Interviewer: How does a binder grip a site made of exposed strand backbone, small polar side chains and scattered hydrophobic patches? That is the problem posed by this cadherin domain of human Protocadherin Fat 4, and we start from a 90-residue minibinder.

The target sequence is: SLNSYSTSLMENLPVGSTVLVFNVTDADDGINSQLTYSIASGDSLGQFTVDKNGVLKVLKALDRESQSFYNLVVQVHDLPQIPASRFTSTAQVSIILLDVNDNPPTF

The starting binder is: SLMKIATLTMAFPYLVSERQARRLERRVRRAAKELGIPAKRVTVTLERDEKGNPYLEVFVAYLVKEGEYERKHMALFKRIMELAKEIAAQ

Backbone model:
Amino acid sequence: SLNSYSTSLMENLPVGSTVLVFNVTDADDGINSQLTYSIASGDSLGQFTVDKNGVLKVLKALDRESQSFYNLVVQVHDLPQIPASRFTSTAQVSIILLDVNDNPPTF
Amino acid sequence: SLMKIATLTMAFPYLVSERQARRLERRVRRAAKELGIPAKRVTVTLERDEKGNPYLEVFVAYLVKEGEYERKHMALFKRIMELAKEIAAQ
Repeated sequence: SLNSYSTSLMENLPVGSTVLVFNVTDADDGINSQLTYSIASGDSLGQFTVDKNGVLKVLKALDRESQSFYNLVVQVHDLPQIPASRFTSTAQVSIILLDVNDNPPTF
Repeated sequence: SLMKIATLTMAFPYLVSERQARRLERRVRRAAKELGIPAKRVTVTLERDEKGNPYLEVFVAYLVKEGEYERKHMALFKRIMELAKEIAAQ
């Protein structure tokens, strides 16, 4: 079945900040080191990236007035090819940007 | 109905130390439990932005029923905001 994630980010998150970590319900092991992640759709401006450890991160500064919602499809597949039995899995990630104006003044 | 994985990431540029990170993490874990949110992961880390400025990053992951997501997520967000302000005042 399809994995579904709902994510909220404060819009002031710096570039490089964690959006989510895939497989948060499973223990890490050697199998996870063989996986490759890619964003298949939903990020036409390239705001996000997935690193080799399955961590979805902010790649470009967020702007809630420009775009406050994203619906990403992320694909997971084996890095070394397995003949004939290769699997590709998908995850749906809903991202909502939250307003920073609830923060205390920081001048 | 169906369960989903919810995550929340917040950045606090006015919290800047490892001591504050440890205090905030403990309080966030407690607050999640009190809100009935059995968090799978709570981390609070000291990070630096592209300009080198320190901040604390809060990351929470939890399982939630789809019909309960909005209420629980907003409650957690508001509580973490309150906790961060309390720690900053110390």

Designer: Every structure and binding effect discussed here is predicted by computation, not measured. The binder's first strand pairs with the target's backbone from S4 to M10. Its third strand covers target P14 and S17 to V21, while its second helix reaches target S6, S8, L98 and D102. This design is our initial reference.

Interviewer: What happens with I5V, L8M and T9I in the first strand, plus F77N in the second helix?

Designer: The design is a much poorer predicted binder, with no reliable pose. In the reference, binder T9 pairs with target S8 and M10 and hydrogen-bonds to the backbone of T18 and V19. Isoleucine has no hydroxyl for such bonds, which may matter, though asparagine also removes the ring resting on target L98.

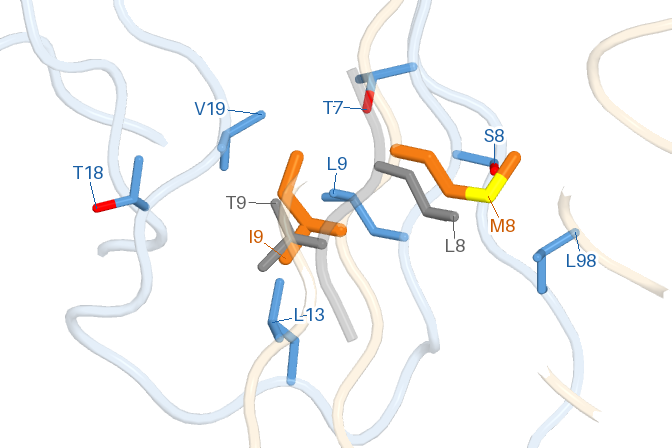
T9I and L8M near target S8, L13, T18 and V19, with old side chains gray, new ones orange and target residues blue. In every panel, a dashed line is a polar contact in that particular model; the text counts only contacts that most of the models share.

Interviewer: And A11S, F12R, Y55L and H73Q?

Designer: They are predicted to diminish binding sharply, leaving no trustworthy complex. Binder A11 normally touches target L13, Y55 lies against P14 and bonds to S17, and H73 bonds to S8. With all three altered, along with F12, the cause cannot be singled out.

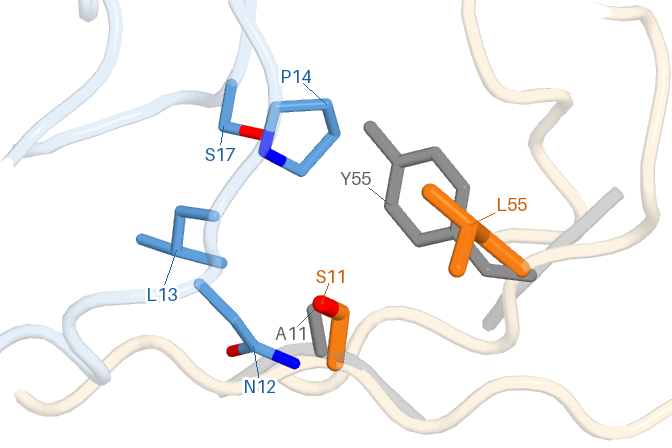
A11S and Y55L beside target N12, L13, P14 and S17.

Interviewer: How about L8V with F77Y?

Designer: Predicted binding is essentially unchanged. Valine meets target S8 as leucine does. Tyrosine keeps the contact with target L98 and adds a hydrogen bond to the backbone of D99, while binder H73 loses its packing against S8. These may offset each other, and the reference stays.

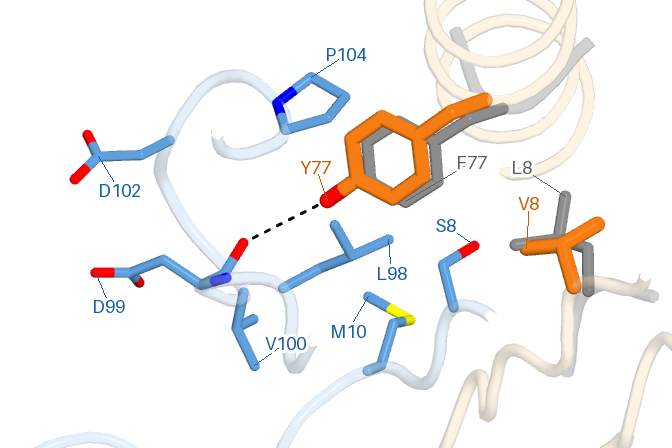
F77Y and L8V with target S8, L98 and D99.

Interviewer: What do T9V, A11I, E50S and K85R do?

Designer: They give a far poorer predicted binder that finds no dependable pose. Valine has threonine's shape without its hydroxyl, again suggesting a polar role for binder T9. But isoleucine also adds bulk beside target L13, and serine shortens the side chain that lies against target V15.

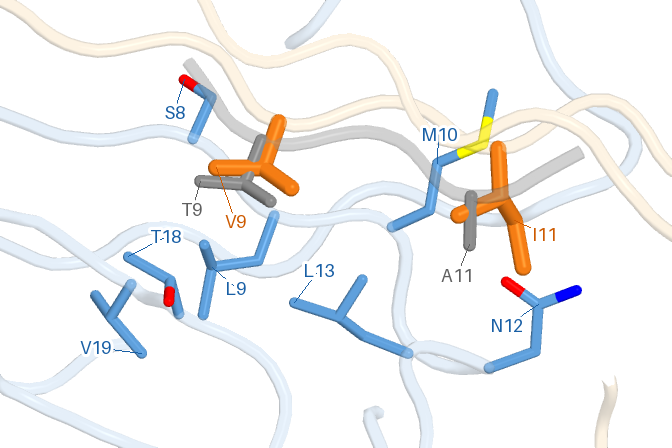
T9V and A11I near target M10, L13, T18 and V19.

Interviewer: Suppose the mutations are T9S, A11S, P13W and E50D.

Designer: Predicted binding falls steeply, and the pose is uncertain. Serine retains a hydroxyl, so that group alone does not rescue this combination. Binder T9 also leans on target L13 and may need its methyl group too, although the other mutations could account for the loss.

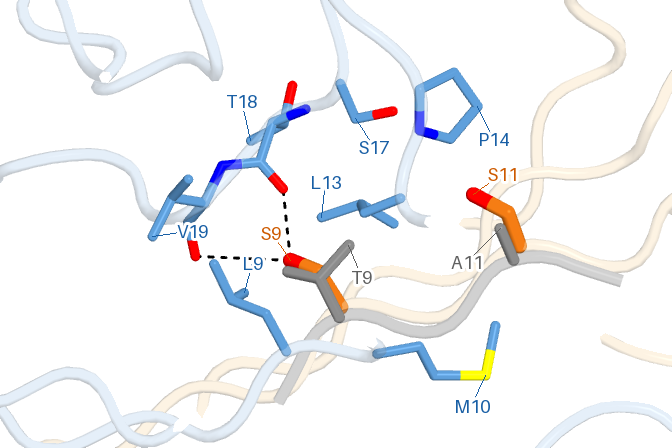
T9S and A11S among target M10, L13, T18 and V19.

Interviewer: What about K4Q in the first strand and F59Q in the third?

Designer: That is a poorer predicted binder. Q4 keeps the hydrogen bond to target S6 but not the packing. Binder F59 spreads across target T18, L20 and V21, whereas glutamine bonds to the backbone of T18 and V19. Binder T9 and E57 each lose a bond to T18 as well. New polar contacts seem a poor exchange for covering a hydrophobic patch.

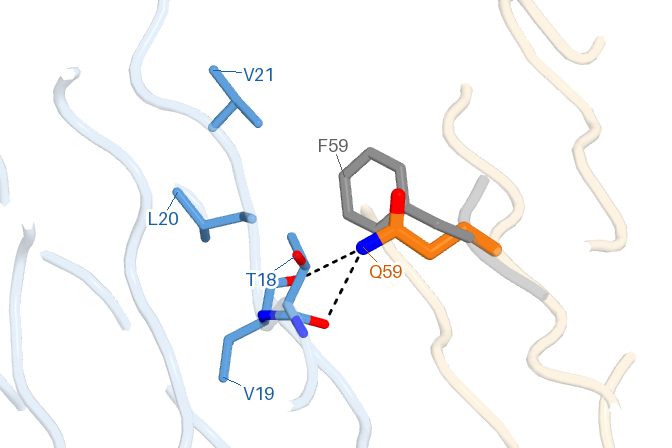
F59Q facing target T18, V19, L20 and V21.

Interviewer: How do L8F and M10I fare?

Designer: The pair is predicted to diminish binding. Both new side chains keep their partners, target S8 and M10 respectively, and binder F77 gains a contact with target M10. These contacts do not explain the decline.

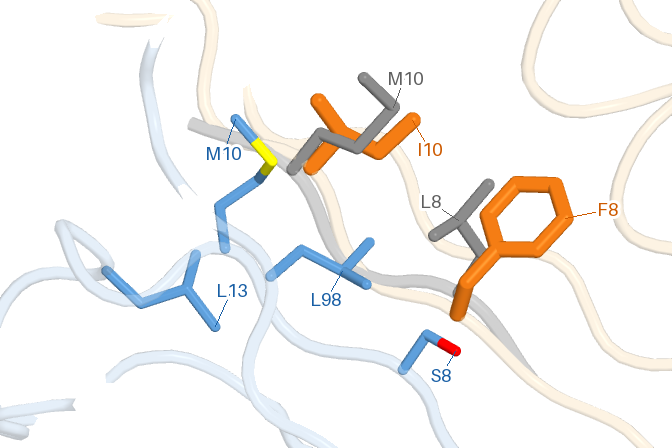
L8F and M10I beside target S8 and M10.

Interviewer: And L8V with A11P?

Designer: A much poorer predicted binder results. Valine only grazes target S8. Proline touches more of the target than alanine, from M10 to P14, yet binder T9 loses its backbone pairing with target M10. Proline lacks an amide hydrogen and constrains the chain, so it plausibly disturbs the end of the paired strand.

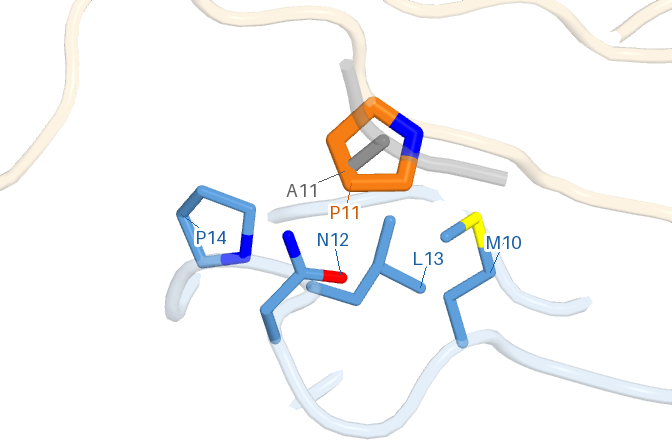
A11P against target M10, N12, L13 and P14.

Interviewer: What follows from K4H and I5D, early in the first strand?

Designer: Predicted binding stays about level. Histidine gives up the contacts with target S6. Aspartate still lies against target Y5 and pairs with S6, though no longer with S4, and binder Y69 gains a bond to target S8. This end of the strand appears fairly forgiving.

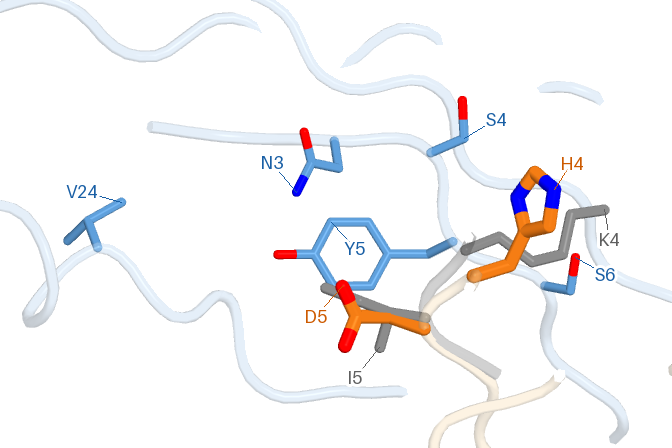
I5D and K4H alongside target S4, Y5 and S6.

Interviewer: Does L8F with R41E change anything?

Designer: It makes no real difference to predicted binding. Phenylalanine sits on target S8 as leucine does, and binder position 41, in the second strand, loses just a glancing touch with V21. Since L8F is tolerated here, M10I becomes the likelier cause of the earlier decline.

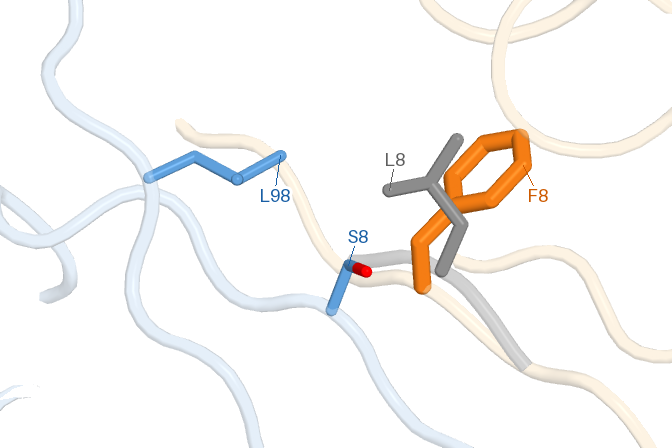
L8F near target S8 and L98.

Interviewer: What of L8M with M81K?

Designer: This design is a better predicted binder and becomes the reference. Binder M8 only brushes target S8, while position 81 on the second helix shifts from target D102 to M10. Lysine's hydrocarbon stem suits methionine, and its charge may suit the nearby acidic loop, though no salt bridge appears in this model. Neither mutation can take sole credit.

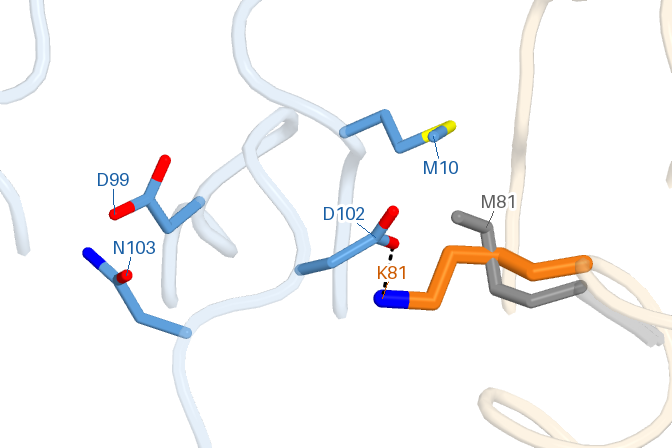
M81K near target M10, D99 and D102.

Interviewer: From there, what do I5L and A11R give?

Designer: They are predicted to diminish binding greatly, and no convincing pose emerges. In the new reference, binder I5 contacts target L2, Y5 and V24, while A11 touches L13 and bonds through its backbone to N12. Position 5 has accepted aspartate, so I suspect the long, charged arginine more.

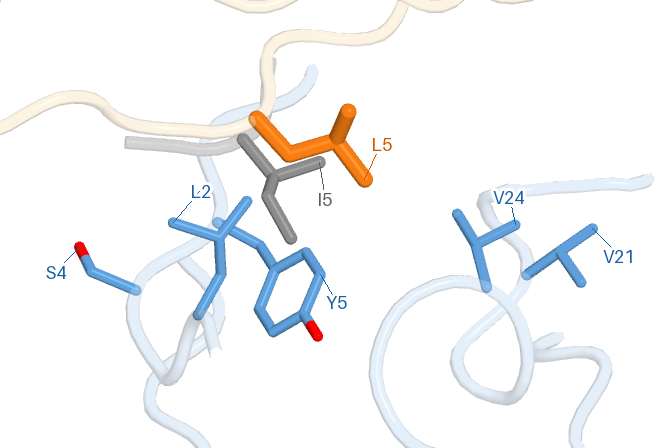
I5L among target L2, Y5 and V24.

Interviewer: How about Y69F and F77Y, both on the second helix?

Designer: Together they are predicted to boost binding, and both carry forward. F69 stays on target S6 and also reaches F107. Y77 gives up target M10 but keeps L98 and bonds to the backbone of D99. One ring thus sheds a hydroxyl near a hydrophobic partner while the other gains one near a polar partner. F77Y brings no gain alongside L8V, so its value may depend on context.

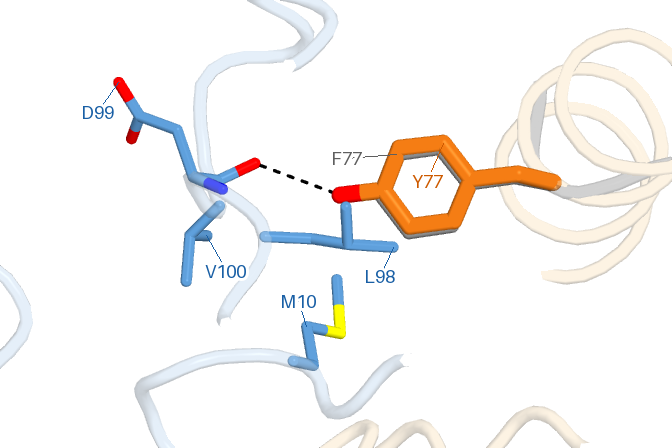
F77Y with target M10, L98 and D99.

Interviewer: What happens with M10Y, A11M, K40M and Y77D?

Designer: The design is a far poorer predicted binder. Y10 still meets target M10, and M40 loses only faint contacts. M11 spreads over target N12 to P14 but lacks alanine's backbone bond to N12. D77 scarcely reaches target L98 and loses the bond to D99. Putting an acid near that acidic loop, in place of a ring, probably contributes.

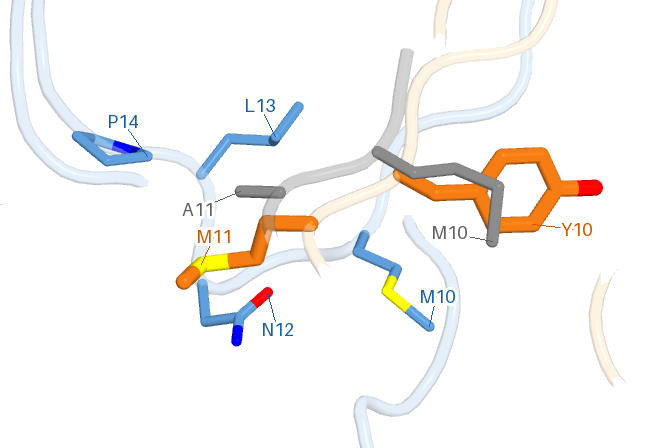
A11M and M10Y beside target M10, N12, L13 and P14.

Interviewer: And T7L, K40F, F69Y and K81Y?

Designer: Predicted binding drops heavily, with no credible pose. Binder T7 sits amid the strand pairing and hydrogen-bonds to target T7. Leucine is bulkier, has no hydroxyl and favors strands less. That could be costly, but the design also replaces binder F69 and K81, both from improved designs.

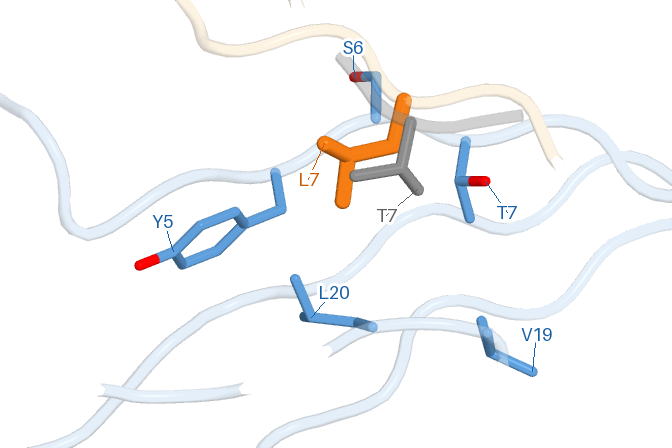
T7L near target S6, T7, V19 and L20.

Interviewer: What do M8I, A39P, A61T and H73R do?

Designer: They make a better predicted binder, which becomes the reference. I8 sits more firmly on target S8, and R73 packs there in place of histidine's hydrogen bond. P39 has no steady contact, and T61 loses alanine's contact with target V24. Binder T7 gains a bond to the backbone of target V19, while I5 loses some contacts. Isoleucine's preference for strands may help, but no mutation is isolated.

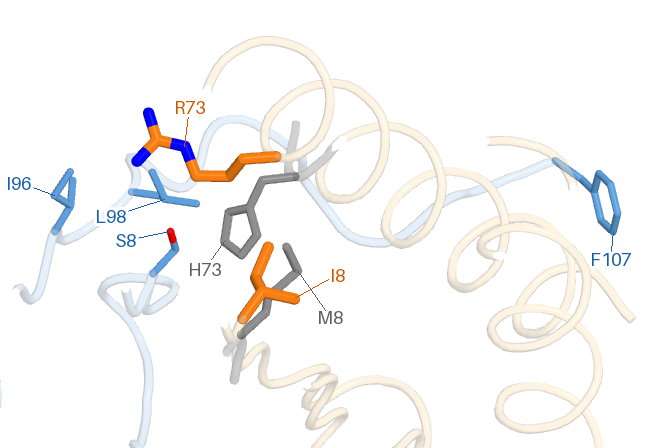
H73R and M8I around target S8, I96 and L98.

Interviewer: How do F59M and K81L compare with that?

Designer: They are predicted to diminish binding substantially. Methionine merely skims target T18 to L20, where phenylalanine packs across T18, L20 and V21. In this reference, binder K81 lies on target M10 and forms a salt bridge with D102, which leucine cannot do. Both replacements are hydrophobic, so shape and charge appear to count for more than greasiness alone.

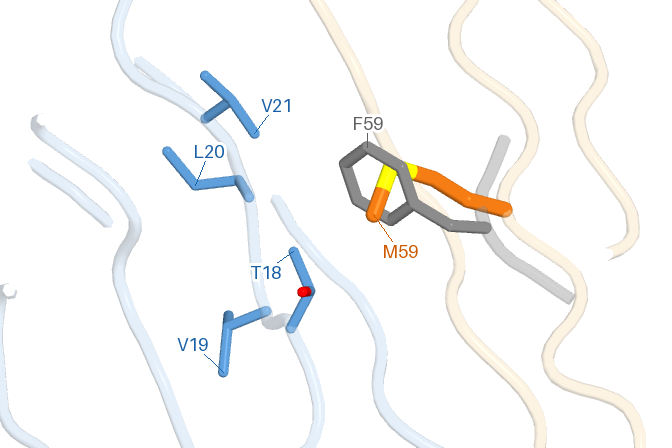
F59M over target T18, V19, L20 and V21.

Interviewer: What about I8V, E50R, F69D and A88G?

Designer: That combination is a much poorer predicted binder. V8 and R50 make only slight contact with target S8 and V15 respectively, D69 leaves S6, and binder K4 loses its bond to S6. G88 has no steady contact but could loosen the helix. Valine at position 8 is tolerated in an earlier design, so the other mutations are more suspect.

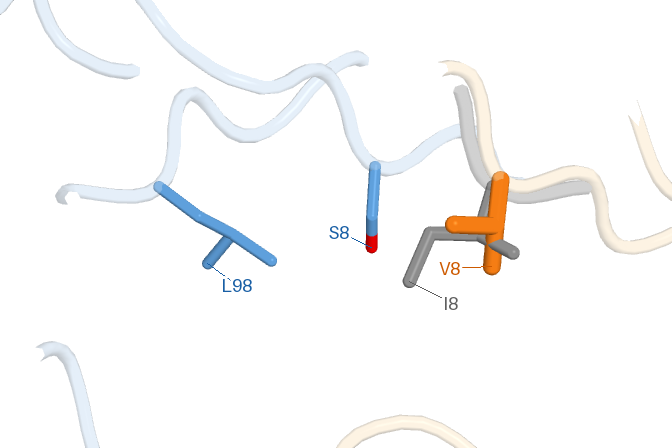
I8V beside target S8 and L98.

Interviewer: And Y14E with P38E, both in loops?

Designer: Predicted binding is much the same, so neither is kept. Neither binder position holds a steady target contact before or after, which probably explains why the added charges matter little.

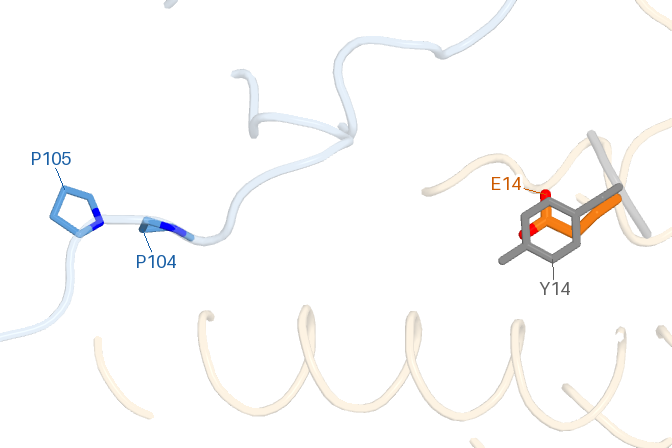
Y14E near target P104 and P105.

Interviewer: Which design is best overall?

Designer: The one carrying L8I, A39P, A61T, Y69F, H73R, F77Y and M81K relative to the start. It is a far better predicted binder, with a confidently modelled interface.

Its sequence is: SLMKIATITMAFPYLVSERQARRLERRVRRAAKELGIPPKRVTVTLERDEKGNPYLEVFVTYLVKEGEFERKRMALYKRIKELAKEIAAQ

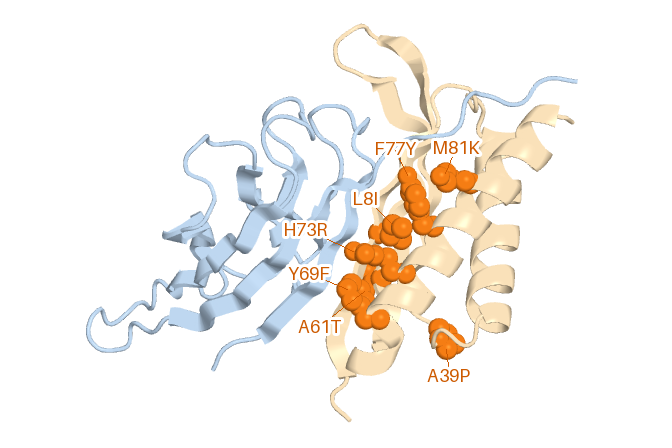
The final complex, with the target pale blue, the binder pale orange and side chains that differ from the start as orange spheres.

Interviewer: So what does this target want from a binder?

Designer: The predictions favor a strand paired with target S6, S8 and M10, with threonines at binder positions 7 and 9 reaching the backbone of target V19 and T18. They favor methionine at binder position 10 and a small alanine at 11, against target L13, while position 8 accepts several hydrophobic residues. On the third strand, binder F59 covers target T18, L20 and V21, supported by E57 bonding to T18 and Y55 resting on P14.

On the helix, they favor rings at binder positions 69 and 77, with Y77 joining hydrophobic contact on target L98 to a backbone bond with D99. Long basic residues suit positions 73 and 81, the latter pairing with target D102.

The designs that fare badly suggest avoiding replacements for binder T7, T9 or A11, loss of the ring at 59, and aspartate at 69 or 77. Because these mutations always come with others, each warning remains an inference.